The target is the damage-inducible protein DinB.

Target sequence: MIQTSKQTRTLATLVKDYAAYNAWANKTLINWLRTKPEELMDASVASSFHSINKTLQHYLEAQQYWLAIIKDEAPELSTYQRTAPIPTAALFDLVVEQSAAFSDFVATLNDEDLQESVLIVTEYFQSNRDKFEYIQHVMNHSTYHRGQIVTMGRHIGLTDAPMTDYNFFLLMA

Starting minibinder: GDEEALRRLEYAAFILYVFGFAVEIRVDPAPNRHVRIEVNRAYADDPFVVRIRRRLRRDFPDYTYDVEIVDN

In silico complex, binder last:
Amino acid sequence: MIQTSKQTRTLATLVKDYAAYNAWANKTLINWLRTKPEELMDASVASSFHSINKTLQHYLEAQQYWLAIIKDEAPELSTYQRTAPIPTAALFDLVVEQSAAFSDFVATLNDEDLQESVLIVTEYFQSNRDKFEYIQHVMNHSTYHRGQIVTMGRHIGLTDAPMTDYNFFLLMA
Amino acid sequence: GDEEALRRLEYAAFILYVFGFAVEIRVDPAPNRHVRIEVNRAYADDPFVVRIRRRLRRDFPDYTYDVEIVDN
């Protein structure tokens, strides 16, 4: 598509930017964590999940689940295989790669796609929201857990976390 | 069949984990048939958590359950 005029901001613009932010923020945080002693990633720290790696794994799996839902695909749900420890380097790669795939998929959606209802009916819950609402949940949820990781890091001596504010992302655009 | 039952059990466990109610979950299929769930104390009495745990015991009575309430 050739753009020859001022870009019109729409729902799709907002959602695409937020998903791109999420991918950038995850990559930025992970690249920082790669510079740290690997044993600290499994160090026990009081939080919703008891280590940096456990927190990363949790929100990675949430991102995977919701991406499958908005793509109308069956999520991969074998918890037996998912409860086995993932090596730190592989986990870091998965977070970065999956976040990029999420952002790439969102970038294919127009305003009408984003406002399509997604009905989820399971044995345990029902939800009937527009696609953009599930995407917003994921972006918000991952931001929440990145904040936890930065704070957990401070408790174990990792005090130089990078700036990942959404405004900072916008300043670099 | 047994594979379908396992898939349903694993989905229930996964939902508790992905929604943030459970801190950790492990499902051991046959022959052990055991489920271990670590639930955050803040959510141990949440109606959603209680309902799922009751359904698991009802629908998969041949499994044993170890539910630990943890402080974060």
């Amino acid at each position: 598509m050739i753009q020859t005029s001022k870009q019109t901001r729409t729902l799709a613009t907002l959602v695409k930017d937020y998903a791109a932010y999420n991918a950038w923020a995850n990559k930025t945080l992970i690249n920082w964590l790669r510079t740290k002693p690997e044993e600290l990633m499994d160090a026990s720290v009081a939080s919703s999940f008891h280590s940096i790696n456990k927190t990363l794994q949790h929100y990675l799996e949430a991102q995977q689940y919701w991406l499958a839902i908005i793509k109308d695909e069956a999520p991969e749900l074998s918890t037996y295989q998912r409860t086995a420890p993932i090596p730190t380097a592989a986990l870091f790669d998965l977070v970065v790669e999956q976040s990029a795939a999420f952002s790439d998929f969102v970038a294919t959606l127009n305003d009408e796609d984003l406002q399509e209802s997604v009905l989820i009916v399971t044995e345990y819950f029902q939800s009937n929201r527009d696609k953009f609402e599930y995407i917003q949940h994921v972006m918000n949820h991952s931001t929440y857990h990145r904040g936890q990781i930065v704070t957990m890091g401070r408790h174990i001596g990792l005090t130089d976390a990078p700036m990942t504010d959404y405004n900072f992302f916008l300043l670099m655009a | 069949g047994d594979e379908e039952a396992l898939r349903r059990l694993e989905y229930a466990a996964f939902i508790l984990y992905v929604f943030g109610f459970a801190v950790e979950i492990r499902v051991d299929p046959a022959p052990n048939r055991h489920v271990r769930i670590e639930v955050n104390r803040a959510y141990a009495d949440d109606p959603f958590v209680v309902r799922i745990r009751r359904r698991l015991r009802r629908d998969f009575p041949d499994y044993t359950y170890d539910v630990e309430i943890v402080d974060n």

All structures and binding outcomes here are computed predictions, not measurements.

## Step 1: Y17R

Tyr17, on the binder's first helix, rests against DinB's Phe49, His58 and Glu61 and hydrogen-bonds with His58. Does Y17R gain or lose affinity?

It loses a great deal of predicted affinity, and no reliable bound arrangement emerges. Arginine might seem a good partner for the target's Glu61, but its flexible chain probably cannot replace the packing of a flat ring.

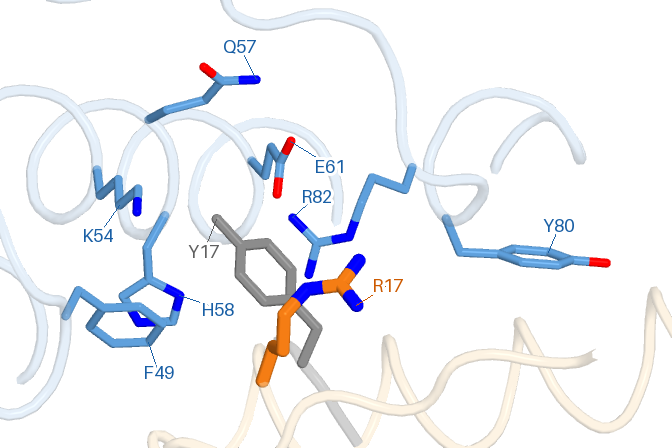
Y17R near DinB's Phe49, His58 and Glu61, with the old side chain gray, the new one orange and target residues blue. These views use one predicted model apiece and draw its polar contacts as dashes; only those that persist from model to model count as bonds in the text.

## Step 2: E10L, I15D and V27I

On the first helix, Glu10 touches DinB's Ser78, and Ile15 lies against its Tyr65 and Phe125. Val27, on the binder's first strand, has no lasting contact. What do E10L, I15D and V27I do to affinity?

They sharply reduce it in the prediction, leaving no trustworthy complex. I15D is the likeliest culprit, since burying a charge among aromatic rings is costly, but it is not tested alone.

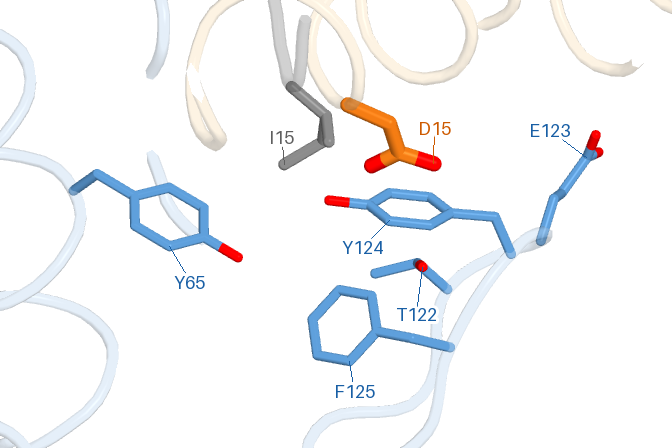
I15D beside DinB's Tyr65, Tyr124 and Phe125.

## Step 3: R26K

Arg26, on the first strand, only grazes DinB's Thr83. Is binding stronger or weaker with R26K?

Neither: it is predicted to be about equal, so the starting design remains the incumbent, the best so far. Lys26 finds no steady partner. Elsewhere, the binder's Glu38 gains a hydrogen bond to DinB's His50, while Val18 loses touch with the target's Tyr65. Exchanging positive side chains at the rim apparently matters little.

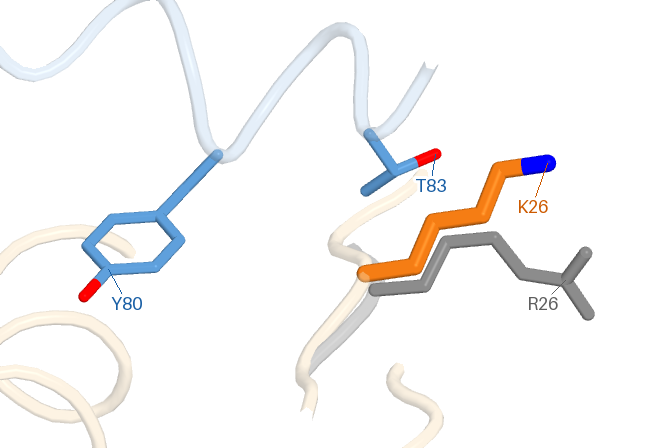
R26K near DinB's Tyr80 and Thr83.

## Step 4: E10M, Y17T and R26S

The binder's Glu10 meets DinB's Ser78, Tyr17 sits against its Phe49, His58 and Glu61, and Arg26 brushes its Thr83. Is the binder improved by E10M, Y17T and R26S?

It appears not; modeled binding is far worse. Met10 reaches the target's Gln81 and Arg82, Ser26 holds on to nothing, and Thr17 keeps only the Phe49 contact. Together with step 1, this points to the lost tyrosine, though the other substitutions may contribute.

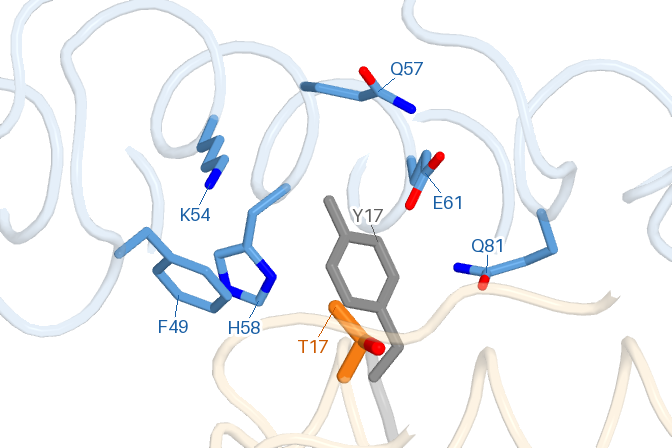
Y17T beside DinB's Phe49, His58 and Glu61.

## Step 5: P29N

Pro29 lies in a binder loop with no stable hold on DinB. Would swapping in P29N be an upgrade?

No, the prediction is more of a wash. Asn29 does not engage the target either, which probably explains the indifference.

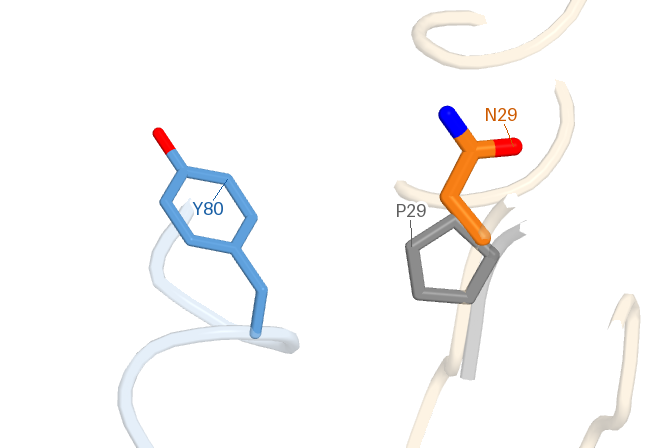
P29N shown with DinB's Tyr80.

## Step 6: V18L

Val18, on the first helix, nestles against DinB's Ala62 and Tyr65. Does V18L raise, lower or preserve binding?

It raises predicted binding, and this variant becomes the incumbent. Leu18 keeps the same partners, and its extra carbon plausibly fills the hydrophobic patch more fully. Nearby contacts shift: the binder's Glu10 picks up DinB's Gln81, while Tyr11 and Ile15 lose the target's Tyr124 and Tyr65, respectively.

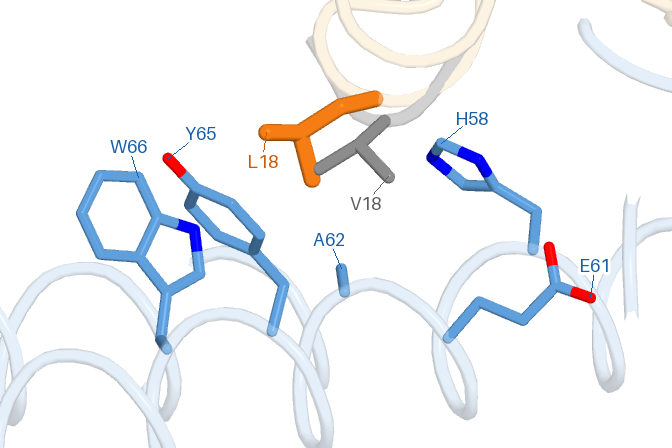
V18L among DinB's Ala62, Tyr65 and Trp66.

## Step 7: A13V, E24K and R26W

Ala13 on the first helix and Arg26 on the first strand both skim DinB's Gln81, while the binder's Glu24 forms a salt bridge with the target's Lys54. With A13V, E24K and R26W, is affinity lost or gained?

Much of the computed affinity is lost, and the binder cannot be placed with confidence. Lys24 may repel its former partner, or the bulkier valine and tryptophan may crowd the rim. This step cannot separate those explanations.

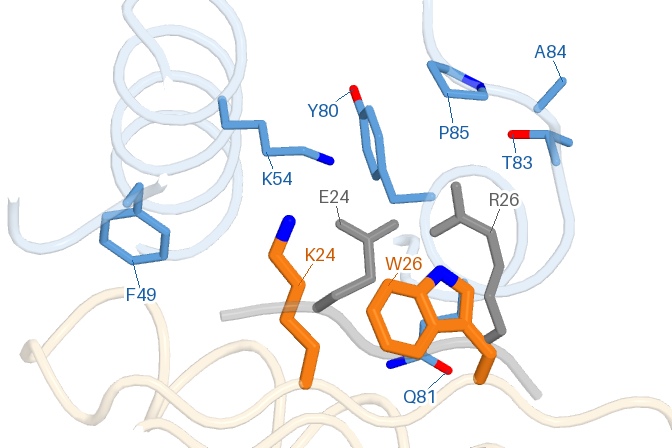
R26W and E24K, laid onto the earlier design's pose, near DinB's Lys54, Gln81 and Thr83.

## Step 8: Y11H, E38K and R55Y

Tyr11, on the first helix, hydrogen-bonds to DinB's Tyr65 and touches its Leu77 and Thr122. Glu38, on the second strand, just reaches the target's His50. Arg55, on the second helix, bonds to the backbone of DinB's Glu123 and leans on its Tyr124. What happens to affinity with Y11H, E38K and R55Y?

Predicted affinity rises, and all three join Leu18 in the incumbent. His11 hydrogen-bonds to both Tyr65 and Tyr124 of DinB, Tyr55 lies against its Glu123 and Tyr124, and Lys38 has no regular partner. The binder's Ala12 backbone also bonds to that Tyr124, while Leu18 and Phe48 reach the target's Trp66 and Phe125, respectively.

Salt bridges from the binder's Arg8 and Glu24 disappear, so a closer fit around the aromatic rings may outweigh them. No single substitution can claim the credit.

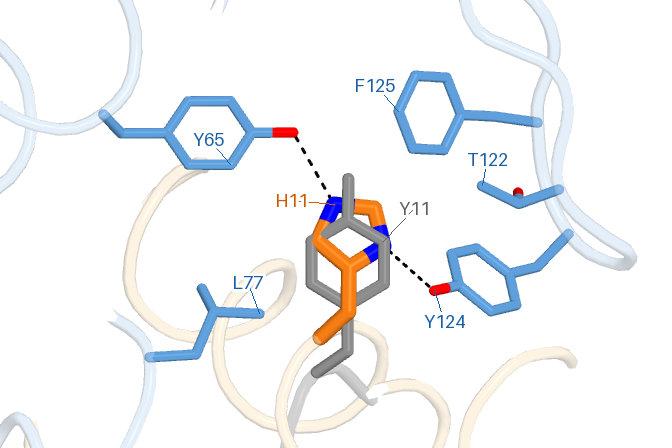
Y11H among DinB's Tyr65, Leu77 and Tyr124.

## Step 9: I52T

Ile52, on the second helix, presses against DinB's Tyr124. Which word fits binding with I52T, stronger or weaker?

Neither; the two are modeled as about equal, and Ile52 stays. Thr52 still touches the ring. The binder's His11 and Ala12 lose their hydrogen bonds to that tyrosine, but Arg8 regains its salt bridge with DinB's Glu123, perhaps compensating.

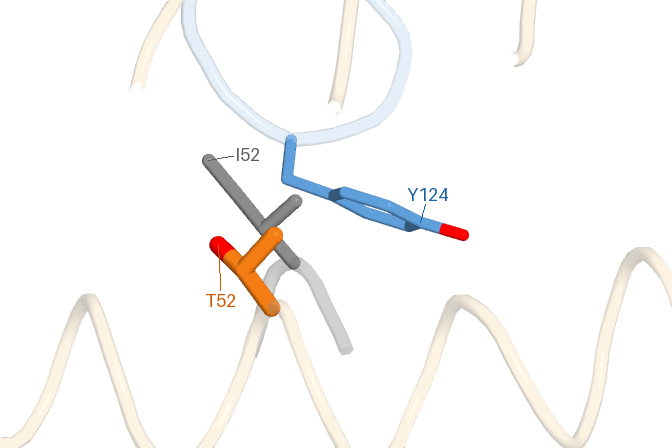
I52T beside DinB's Tyr124.

## Step 10: R7F

Arg7, on the first helix, hydrogen-bonds to the backbone of DinB's Pro75. Does R7F improve the binder?

Apparently not; predicted binding hardly moves, and the incumbent stands. Phe7 settles against the target's Pro75 and Leu77, seemingly trading a polar contact for nonpolar ones of similar worth.

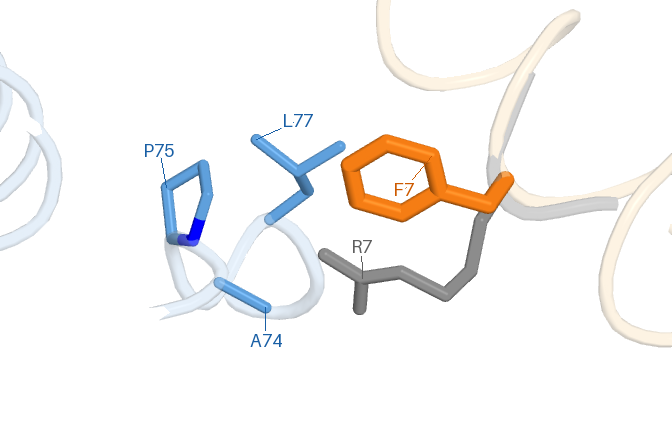
R7F near DinB's Ala74, Pro75 and Leu77.

## Step 11: F48Y

Phe48, on the second helix, meets DinB's Phe125. Suppose F48Y goes in: is that an upgrade?

No, it computes as a wash and is not kept. Tyr48 makes the same contact, suggesting that the added hydroxyl has little to do here.

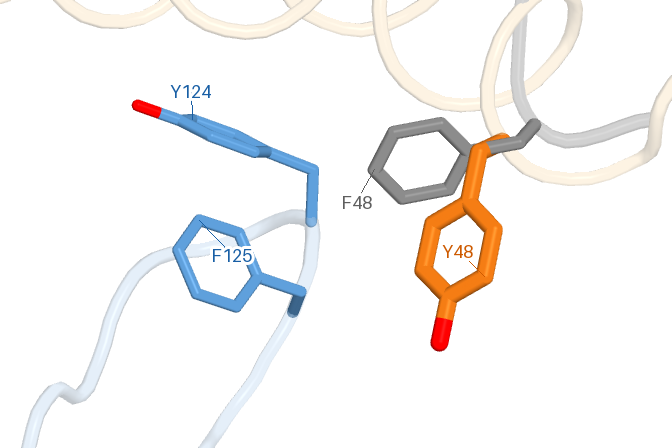
F48Y beside DinB's Tyr124 and Phe125.

## Step 12: L18V, V23P and K38R

The binder's Leu18 touches DinB's Ala62, Tyr65 and Trp66. On the strands, Val23 rests on the target's Phe49, and Lys38 is unengaged. Consider L18V, V23P and K38R: do they raise, lower or preserve binding?

They lower predicted binding severely. Val18 reaches only DinB's Ala62, Pro23 retains the Phe49 contact, and Arg38 stays free. Shortening residue 18 probably hurts, in keeping with step 6, and proline, lacking a backbone NH, may also disturb the strand.

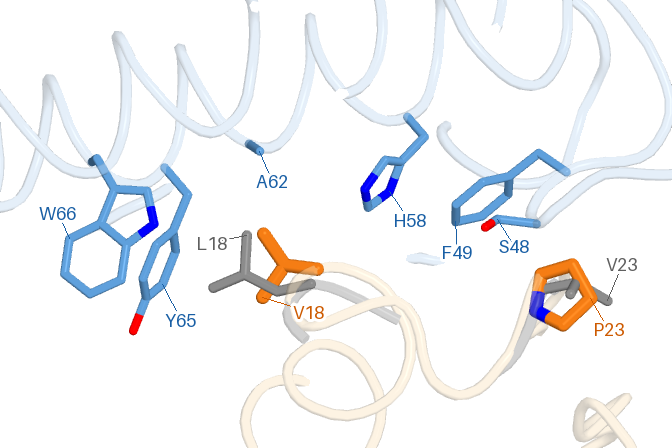
L18V and V23P with DinB's Phe49, Ala62, Tyr65 and Trp66.

## Step 13: E10Y, I15M and I52W

In the incumbent's helices, Glu10 touches DinB's Leu77, Ile15 its Tyr124 and Phe125, and Ile52 its Tyr124. Does a variant with E10Y, I15M and I52W gain or lose affinity?

It is predicted to lose heavily. Tyr10 engages the target's Thr79 and Tyr80, Trp52 covers its Tyr124 and Phe125, and Met15 keeps only Phe125. The binder's His11 and Ala12 lose their hydrogen bonds to DinB's Tyr124, but step 9 tolerates that same loss. The contacts leave the size of the drop unexplained, although the combined bulk may shift the fit.

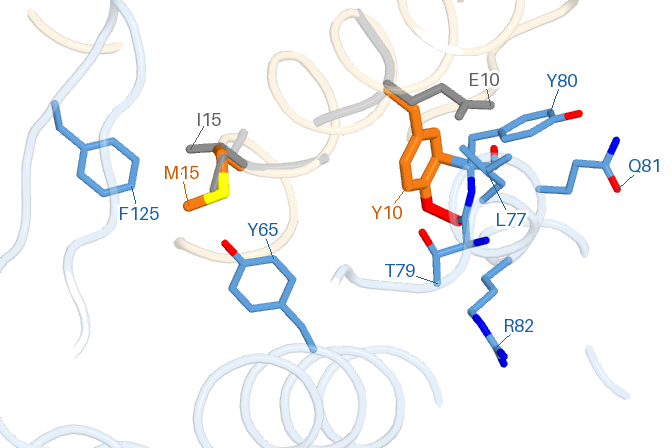
E10Y and I15M near DinB's Leu77, Thr79, Tyr80 and Phe125.

## Step 14: F14N, L18I and R26Y

Phe14, on the first helix, sits among DinB's Glu61, Tyr65, Leu77 and Tyr80. Leu18 meets the target's Ala62, Tyr65 and Trp66, and Arg26 grazes its Gln81 and Thr83. What do F14N, L18I and R26Y do to affinity?

They leave predicted affinity about where it is, and none is carried forward. Asn14 touches only DinB's Leu77, Ile18 meets its Glu61, Ala62 and Tyr65, and Tyr26 has no lasting contact. New packing by the binder's His11, Ile15 and Phe19 on target aromatics may offset the missing ring.

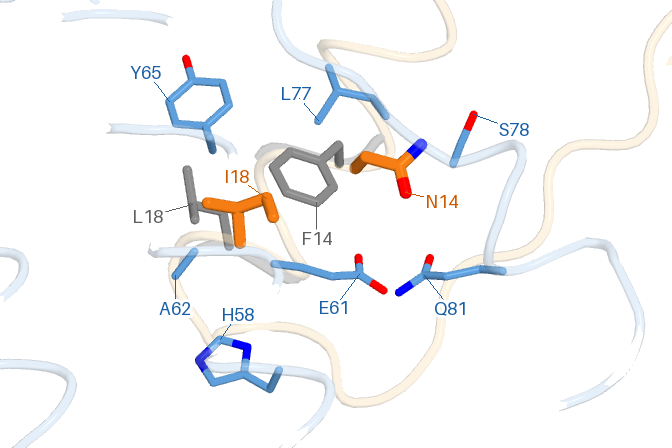
L18I and F14N with DinB's Glu61, Ala62, Tyr65 and Leu77.

## Step 15: F19Y

Phe19, on the first helix, lies against DinB's Phe125. Does F19Y make binding stronger or weaker?

Neither; expected binding is about equal, so Phe19 remains. Tyr19 gives up that contact and only brushes the target's Trp66, hinting that this ring pairing is dispensable on its own.

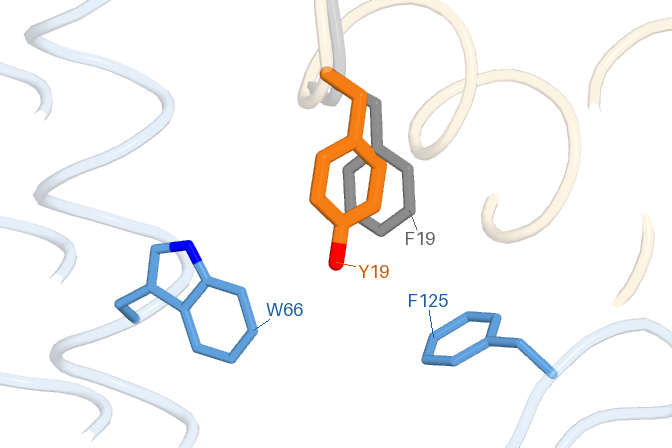
F19Y near DinB's Trp66 and Phe125.

## Step 16: I25S

Ile25, on the first strand, makes glancing contact with DinB's Gln81. Is the binder any better for I25S?

It appears not; the prediction is essentially unchanged, and the incumbent holds. Ser25 has no steady partner, but there was probably little to lose.

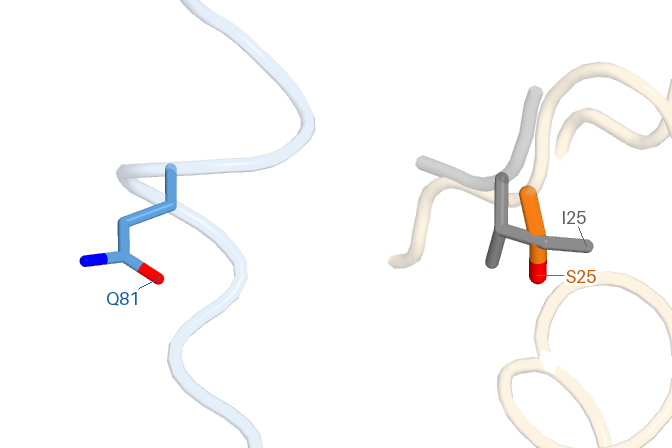
I25S beside DinB's Gln81.

## Step 17: A12S, F14N and F19Y

On the first helix, Ala12 tucks against DinB's Tyr124 and bonds to it through the backbone. Phe14 contacts the target's Glu61, Tyr65, Leu77 and Tyr80, and Phe19 its Phe125. Would A12S, F14N and F19Y be an upgrade?

No, they are a large predicted downgrade. Ser12 still touches DinB's Tyr124 but loses the hydrogen bond, Asn14 keeps only the target's Tyr80, and Tyr19 scarcely reaches its Phe125. The binder's Asp59 also approaches DinB's like-charged Glu123.

F14N and F19Y each appear in an earlier neutral variant, so either serine fits poorly or individually tolerable losses add up.

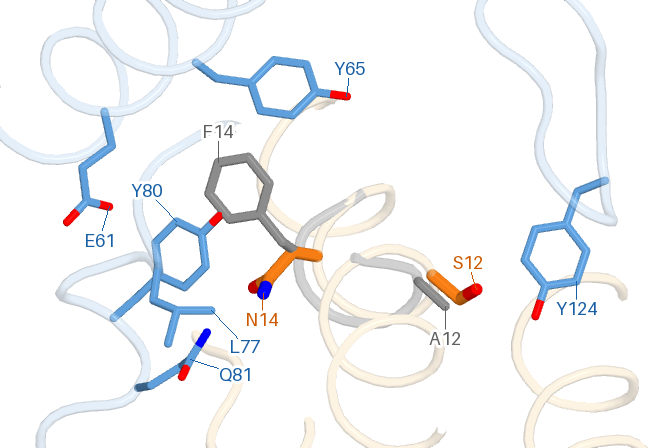
F14N and A12S with DinB's Tyr65, Leu77, Tyr80 and Tyr124.

## Step 18: E24A

Glu24, on the first strand, has had no stable target contact since step 8. Does E24A raise, lower or preserve binding?

It preserves modeled binding and is not adopted. Ala24 is equally unengaged, and with the salt bridge already gone, the charge presumably adds little.

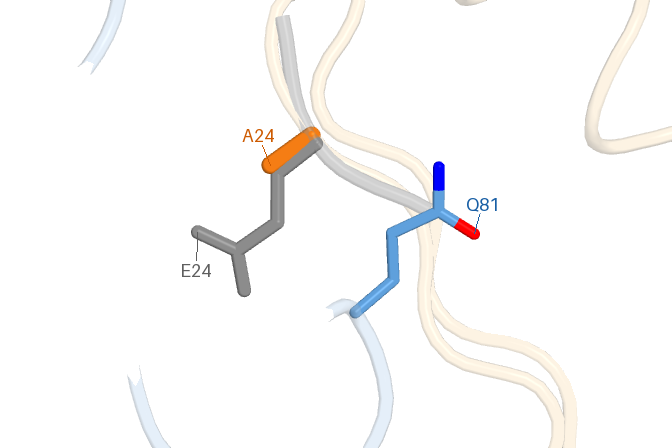
E24A shown with DinB's Gln81.

## What DinB wants from a binder

The best design carries V18L, Y11H, E38K and R55Y. It is predicted to bind better than the start, with a confidently modeled interface.

Final sequence: GDEEALRRLEHAAFILYLFGFAVEIRVDPAPNRHVRIKVNRAYADDPFVVRIRRYLRRDFPDYTYDVEIVDN

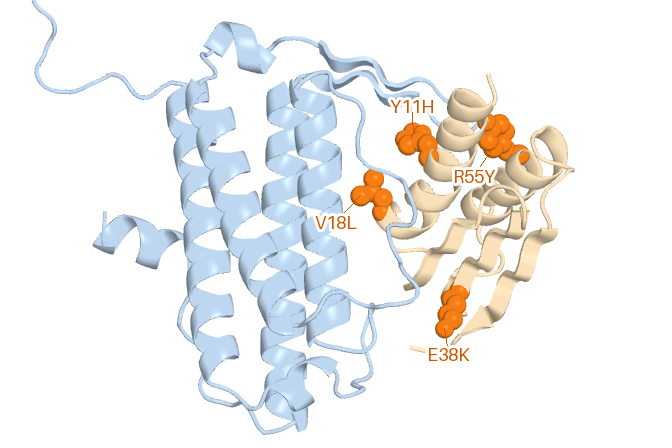
The whole final complex, with DinB pale blue, the binder pale orange and side chains that differ from the start as orange spheres.

The predictions favor a first helix that fits closely against DinB's aromatic and hydrophobic surface. The clearest evidence is for binder Tyr17 against the target's Phe49, His58 and Glu61, and for leucine over valine at position 18, facing its Ala62, Tyr65 and Trp66.

Around the target's Tyr124 and Phe125, the favored design offers His11 for hydrogen bonding, a small Ala12, a hydrophobic Ile15 and an aromatic Tyr55, though these preferences all come from combined substitutions. The binder's Phe14 packs broadly but can be replaced in one setting. Binder positions 7, 19, 24, 25, 26, 29, 48 and 52 each accept a single substitution with little predicted effect.

The predictions argue against losing the ring at position 17. More tentatively, they disfavor a charge at 15, proline at 23, a positive residue facing DinB's Lys54, and enlarging several interface side chains at once.